A minibinder against the thioesterase YigI

We start with a 93-residue helical minibinder that rests against its target, the medium/long-chain acyl-CoA thioesterase YigI from Gammaproteobacteria, and stretches its C-terminal tail along the surface. All the structures and outcomes here are computed rather than measured, so real binding may differ.

Here is the target: MSDLLELGRWSLSQQPFSCLMETKFEKAEKGDVVLSLDVRDEFKQNYGAVHGGVISYMIDVGLAYAAASEIRDCVTSELKINYLRPAVGEKIVARAKSIHVGSRQVVCECQVFSRHAEEEILVAIGIGTVNRVTDNRQN

And here is the starting binder: SKSAKELVMDAVRAYLKGDTKKAIKAAQKAVAQIQKELGPKLDKANKKDLAEAMRLAKDVKSDQDLRTVIQNSFIILADNGDELAAAFANVRN

Predicted complex (target, then binder):
């Protein structure tokens, strides 16, 4: 396991909401990250597919960590999501990449897949902006 | 003769595997090595981070204490030129 992947897993483990979701960091390369989670009954909406909020979370964390592999001290500014198909598999996989690394912001894209056995189906896409923050700590 | 960066990574690896005793031992060594490598160079904020980590490392009483020791060690390294330690630092999503 690469040092970058271990650092990503460390960072994710410090996020209580991601720990609650039991999100896993699968791949970490600069500008190219993969996260996943296992679907639980609590994640399902009235019709048995994964709730859009869980999909939105996976896009949010995917965009953030793609950006965070490029820059430090960052905060999500905005994201837009398109839900394409119901997510009915037992695992959700987010594949996120940086598109543009600027002086003050990173623009990223994310694709979310529902996995059943060995087959993946694209269920959502997202694009978002992550800003650098000034860490104004005491001198 | 491991560097402070190598020792912090040892602590992370042990922590992620659930080996708490090994993670504590590596974190204690990491803090001592940071003081040795960087102590004279640290700014006021990083001196505070190191002092907290050193205090907690003497008697780690909780998972939170251990995480604070490791995290403070990463922040000090990232602030002082370690590009790898800067990766994924301070993600607000």
């Amino acid at each position: 396991m690469s040092d970058l992947l271990e650092l990503g897993r460390w960072s994710l483990s410090q996020q209580p909401f991601s720990c609650l979701m039991e999100t896993k960091f699968e791949k970490a390369e600069k500008g190219d990250v993969v996260l996943s989670l296992d679907v639980r009954d609590e994640f399902k909406q009235n019709y048995g597919a994964v709730h859009g909020g869980v999909i939105s979370y996976m896009i949010d964390v995917g965009l953030a960590y793609a950006a965070a592999s490029e820059i430090r001290d960052c905060v999500t500014s905005e994201l837009k999501i398109n839900y394409l198909r119901p997510a009915v598999g037992e695992k959700i996989v987010a594949r996120a990449k940086s598109i543009h690394v600027g002086s003050r912001q990173v623009v990223c894209e994310c694709q979310v897949f529902s996995r059943h056995a060995e087959e993946e189906i694209l269920v959502a896409i997202g694009i978002g902006t992550v800003n650098r923050v000034t860490d104004n700590r005491q001198n | 003769s491991k560097s402070a960066k190598e020792l912090v990574m040892d602590a992370v690896r042990a922590y992620l595997k659930g080996d708490t005793k090994k993670a504590i031992k590596a974190a204690q060594k990491a803090v001592a090595q940071i003081q040795k490598e960087l102590g004279p160079k640290l700014d006021k904020a990083n001196k505070k981070d190191l002092a907290e980590a050193m205090r907690l490392a003497k008697d780690v009483k909780s998972d939170q204490d251990l995480r604070t020791v490791i995290q403070n060690s990463f922040i000090i390294l990232a602030d002082n030129g370690d590009e790898l330690a800067a990766a994924f630092a301070n993600v607000r999503n």

The binder's first and fourth helices surround target W10 with V12, Y15, R67, I70, Q71 and F74. Binder R13 forms salt bridges with target D3 and E6, and binder D79 with target R72 and R137. In the tail, F88 nestles among target residues including L7, F25, Y65 and A68, and the backbone beyond it hydrogen-bonds to target D73, C74 and T76. This is our first working design, and each trial builds on the best design so far.

Trial 1. Owing to R67N/A86D, the complex is predicted to weaken. Binder N67 still reaches target W10 and Q14, and D86 in the tail gains a salt bridge to target R72. However, hydrogen bonds from binder Q71 to target W10 and from the binder's A78 backbone to target R72 disappear. We cannot tell which change is responsible, and we keep neither.

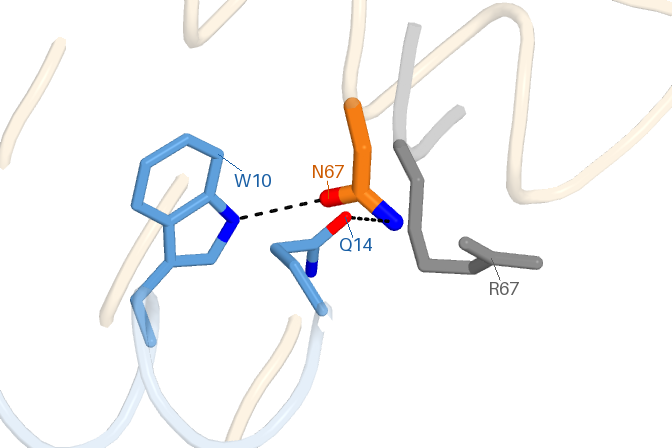
R67N beside target W10 and Q14, with the old side chain in gray, the new one in orange and target residues in blue. Each close-up shows one of several predicted models, with close polar atoms joined by dashes; only those that persist from model to model count as bonds in the text.

Trial 2. Looking at L16W, the computed verdict on binding is unfavorable. Leucine on the first helix lies against target E6 and R9, while tryptophan touches R9 and S13, and binder R67 loses its hold on target Q14. The bulky ring may disturb that neighboring contact. Leucine stays.

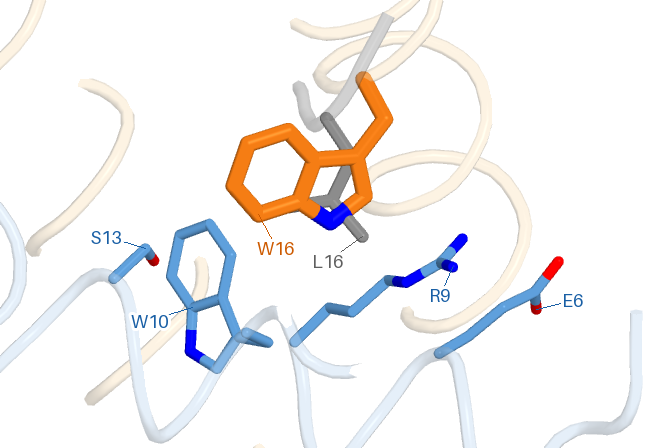
L16W with target E6, R9, W10 and S13.

Trial 3. As a result of R92F, predicted affinity is neither gained nor lost. The ring spreads over target D73, C74, V75 and V133, but the tail gives up its backbone hydrogen bond to target T76. Gains and losses may roughly cancel, and the working design stands.

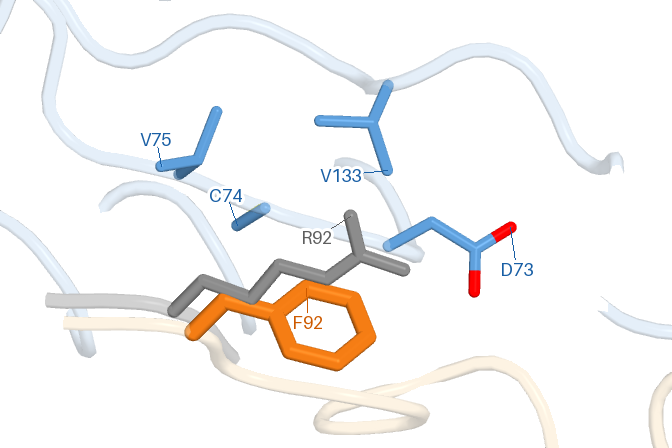
R92F with target D73, C74, V75 and V133.

Trial 4. If we introduce A78G/R92A, we expect looser binding. Binder A92 preserves the backbone bonds to target C74 and T76, whereas G78 loses the one to target R72. Glycine might also make the fourth helix less stable, but the two changes are not separated here. Both are dropped.

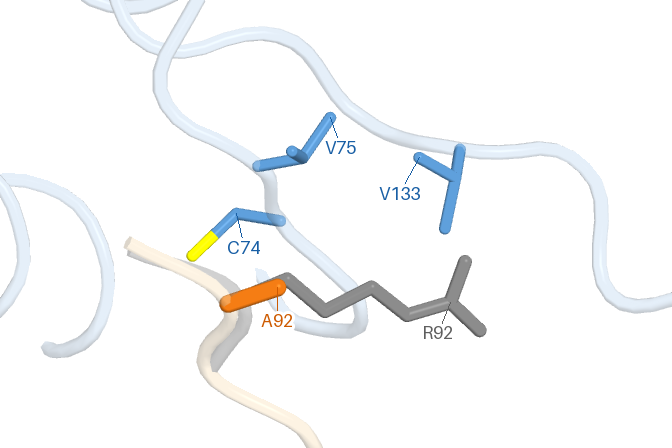
R92A with target C74, V75 and V133.

Trial 5. We check N90W computationally, and it looks like a downgrade. Asparagine in the tail hydrogen-bonds to target D73. Tryptophan leans on target D73 and R137 without that bond, and the backbone link from binder A89 to D73 goes too. A small polar side chain seems to fit better, so N90 remains.

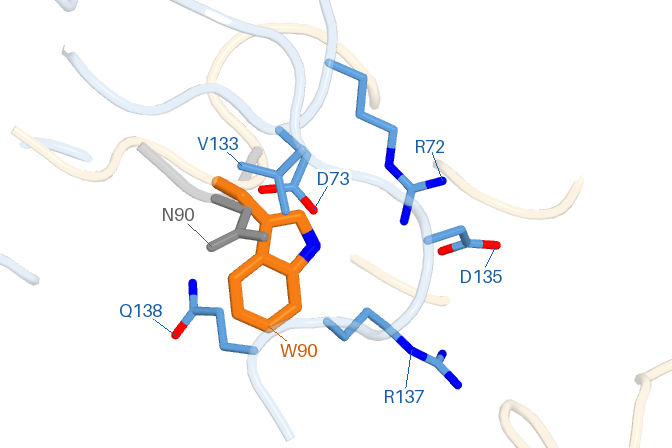
N90W among target residues including R72, D73 and R137.

Trial 6. The change is now R13E, and predicted binding is about the same. This charge reversal on the first helix removes the salt bridges to target D3 and E6 and puts like charges side by side. Perhaps water screens these charges, but the contacts alone do not explain the tolerance. We retain R13.

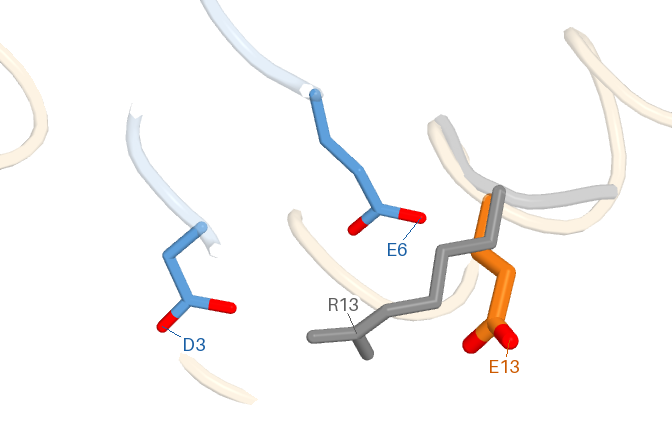
R13E with target D3 and E6.

Trial 7. Owing to D79E, the modelled complex weakens. Aspartate on the fourth helix bridges target R72 and R137, while the longer glutamate pairs only with R137. Hydrogen bonds from binder A78 and N90 to target R72 and D73 also vanish. With charge unchanged, reach is the likely issue, and we keep aspartate.

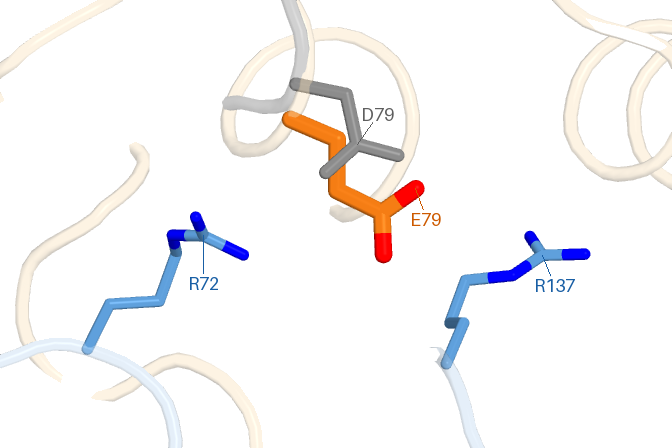
D79E with target R72 and R137.

Trial 8. Looking at A86S, the predicted binding verdict is neutral. Alanine in the tail only grazes target R72. Serine makes fuller contact, but its hydroxyl finds no hydrogen bond on the target, which may be why so little happens. The change is not adopted.

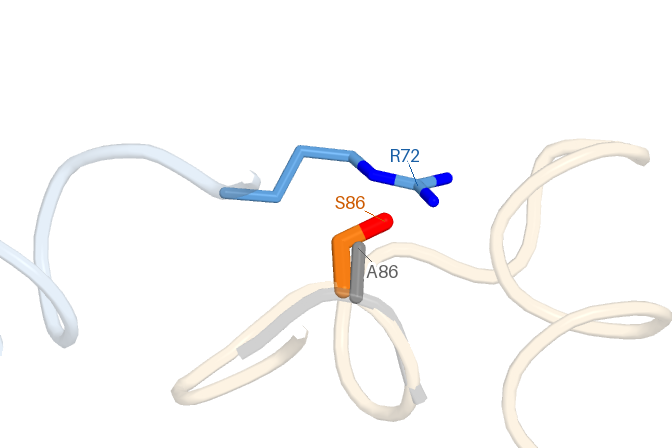
A86S with target R72.

Trial 9. As a result of Y15E/A87E, a great deal of predicted affinity is lost. Binder E15 hydrogen-bonds to target W10, but binder Q71 loses its bond to that ring and F74 its packing. Meanwhile E87 brings a charge against target L4 and S69. Either carboxylate could be costly beside nonpolar surface, and we discard both.

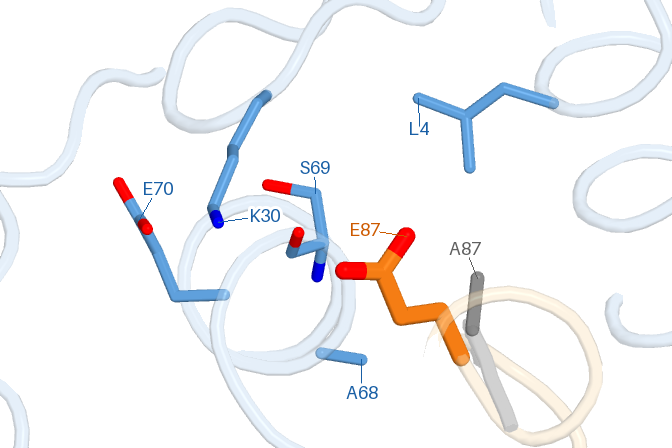
A87E among target residues including L4, A68 and S69.

Trial 10. If we introduce L84F/F88I, the prediction is much looser binding. Binder F84 touches the same residues as leucine does. I88, however, no longer reaches target F25 and A28, and the tail loses backbone bonds to target A68, D73 and T76. An underfilled pocket is a plausible cause, though L84F may contribute. Neither goes forward.

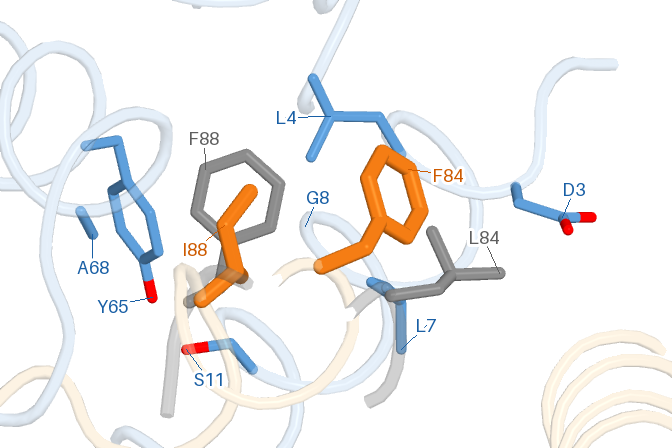
L84F/F88I among target residues including D3, L4, L7, Y65 and A68.

Trial 11. We check G18K/A45E, and the computed result looks like a wash. Binder position 18, in a loop, has no lasting contact with the target before or after, and position 45, on the third helix, only brushes target R137 and Q138. The new charges seem too peripheral to matter, so we leave them out.

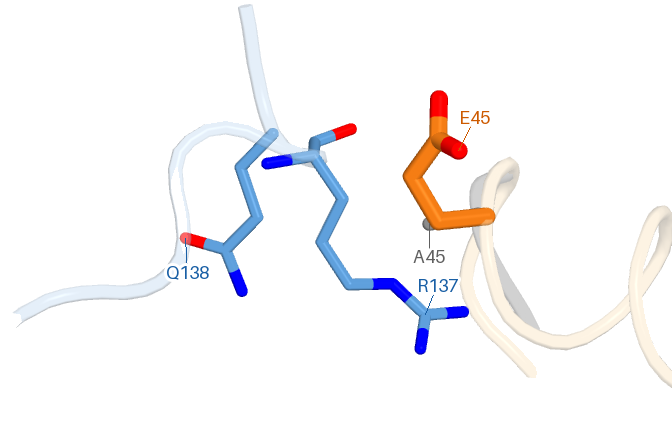
A45E with target R137 and Q138.

Trial 12. We make the changes I75R/A87I, and predicted binding improves. In the tail, isoleucine rests against target L4, which alanine hardly reaches, and binder F88 adds contact with target V33. On the fourth helix, R75 has no consistent target partner. Better nonpolar packing is a reasonable guess, but this trial isolates neither change. Both enter the working design.

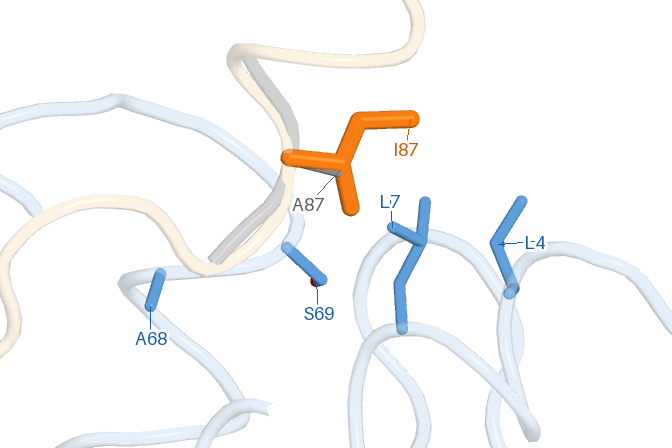
A87I with target L4, L7, A68 and S69.

Trial 13. Owing to L16M/F88D, the complex is expected to weaken sharply. Binder M16 lies along target R9, W10 and S13. D88 hydrogen-bonds to target W10 but gives up all of phenylalanine's pocket contacts, and the tail's bonds to target D73 break. A charge probably suits that nonpolar pocket poorly, although methionine's share is unknown. We reject the pair.

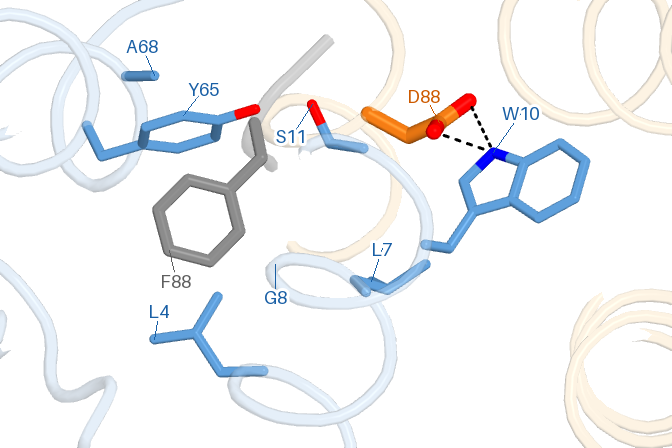
F88D among target residues including L7, W10, Y65 and A68.

Trial 14. Looking at V31T, the modelled verdict on binding is neutral. This position on the second helix makes no stable target contact with either side chain, and threonine is close to valine in shape, so a quiet result makes sense. Valine stays.

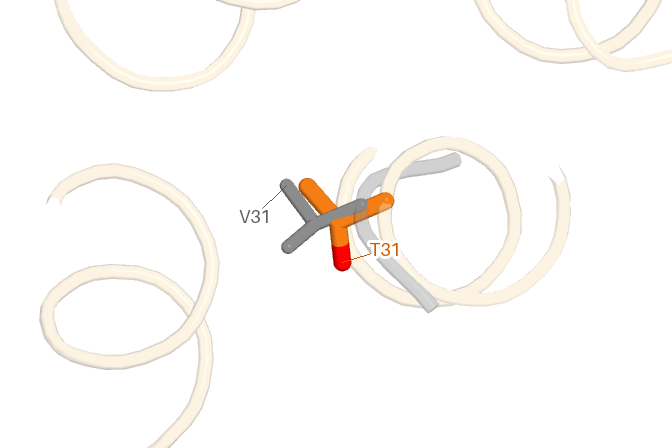
V31T, with no target residue near enough to be drawn.

Trial 15. As a result of F74Q, computed affinity hardly moves. Phenylalanine on the fourth helix sits against target L7 and W10, and glutamine trades that packing for a hydrogen bond to W10. One kind of contact may compensate for the other. We continue with F74.

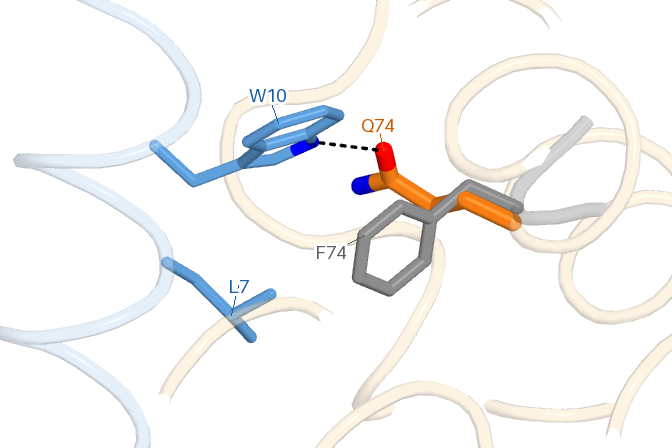
F74Q with target L7 and W10.

Trial 16. If we introduce I70F/A78W, we expect far looser binding. Binder F70 still meets target W10, but binder V12 no longer does. W78 presses on target R72 in place of a backbone hydrogen bond, and binder F88 loses touch with target A28. Extra bulk on the fourth helix may shift how the binder sits, through either change or both. We take neither.

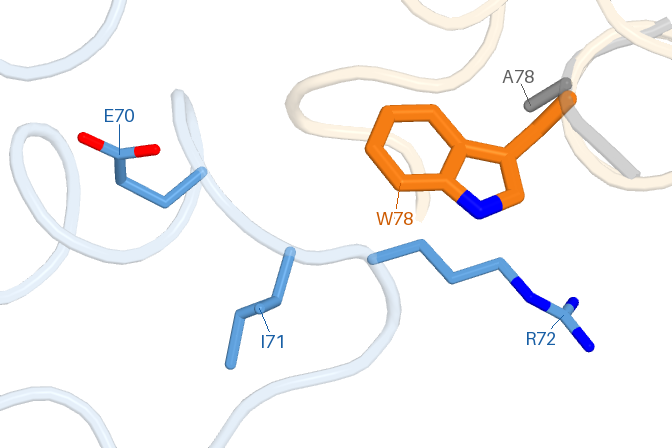
A78W with target E70, I71 and R72, the old binder laid onto the new pose.

Trial 17. We check Q71R/I87A, and predicted binding looks much the same. Binder R71 loses glutamine's hydrogen bond to target Q14. A87 withdraws from target L4, while binder F88 picks up that contact. This cautions us against crediting isoleucine alone for trial 12, although Q71R clouds the comparison. The working design keeps Q71 and I87.

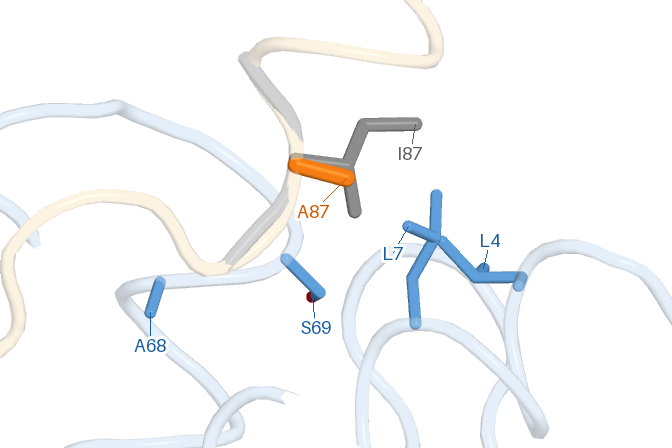
I87A with target L4, L7, A68 and S69.

Trial 18. The change is A89L, and the predicted outcome for binding is an improvement. Leucine preserves the tail's backbone bond to target D73 and adds packing against target R72, while binder R75 gains a salt bridge to D73. Arginine's long hydrocarbon stem can suit a leucine, and these gains apparently outweigh lost hydrogen bonds at binder Q71 and A78. We adopt it.

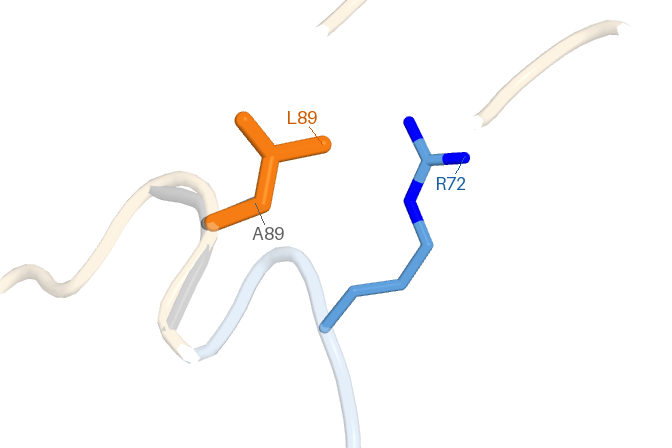
A89L with target R72.

The best design overall therefore carries I75R/A87I/A89L. It is predicted to bind far better than the start, and its interface is modelled with confidence.

Here is its sequence: SKSAKELVMDAVRAYLKGDTKKAIKAAQKAVAQIQKELGPKLDKANKKDLAEAMRLAKDVKSDQDLRTVIQNSFRILADNGDELAAIFLNVRN

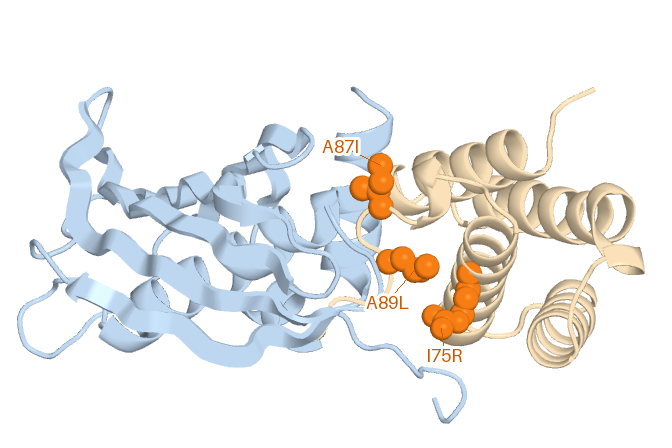
The whole final complex, with the target in pale blue, the binder in pale orange and the side chains that differ from the start as orange spheres.

So what does YigI want from a binder? The predictions favor a tail anchored by an aromatic F88 in the pocket lined by target L7, F25, V33, Y65 and A68, followed by backbone pairing along target D73 to T76. They favor leucine at binder position 89, a small polar asparagine at 90, and a short acidic D79 between target R72 and R137. Binder R75 and I87 help as a pair. Around target W10, the best design keeps binder V12, Y15, R67, I70 and F74, though glutamine is tolerated at 74.

The predictions argue against tryptophan at binder position 16 or 90, and against lengthening D79. The largest losses come from paired changes, so their lessons are less certain: avoid replacing F88 with a smaller or charged residue, putting acids at 15 and 87, or crowding 70 and 78 with large rings.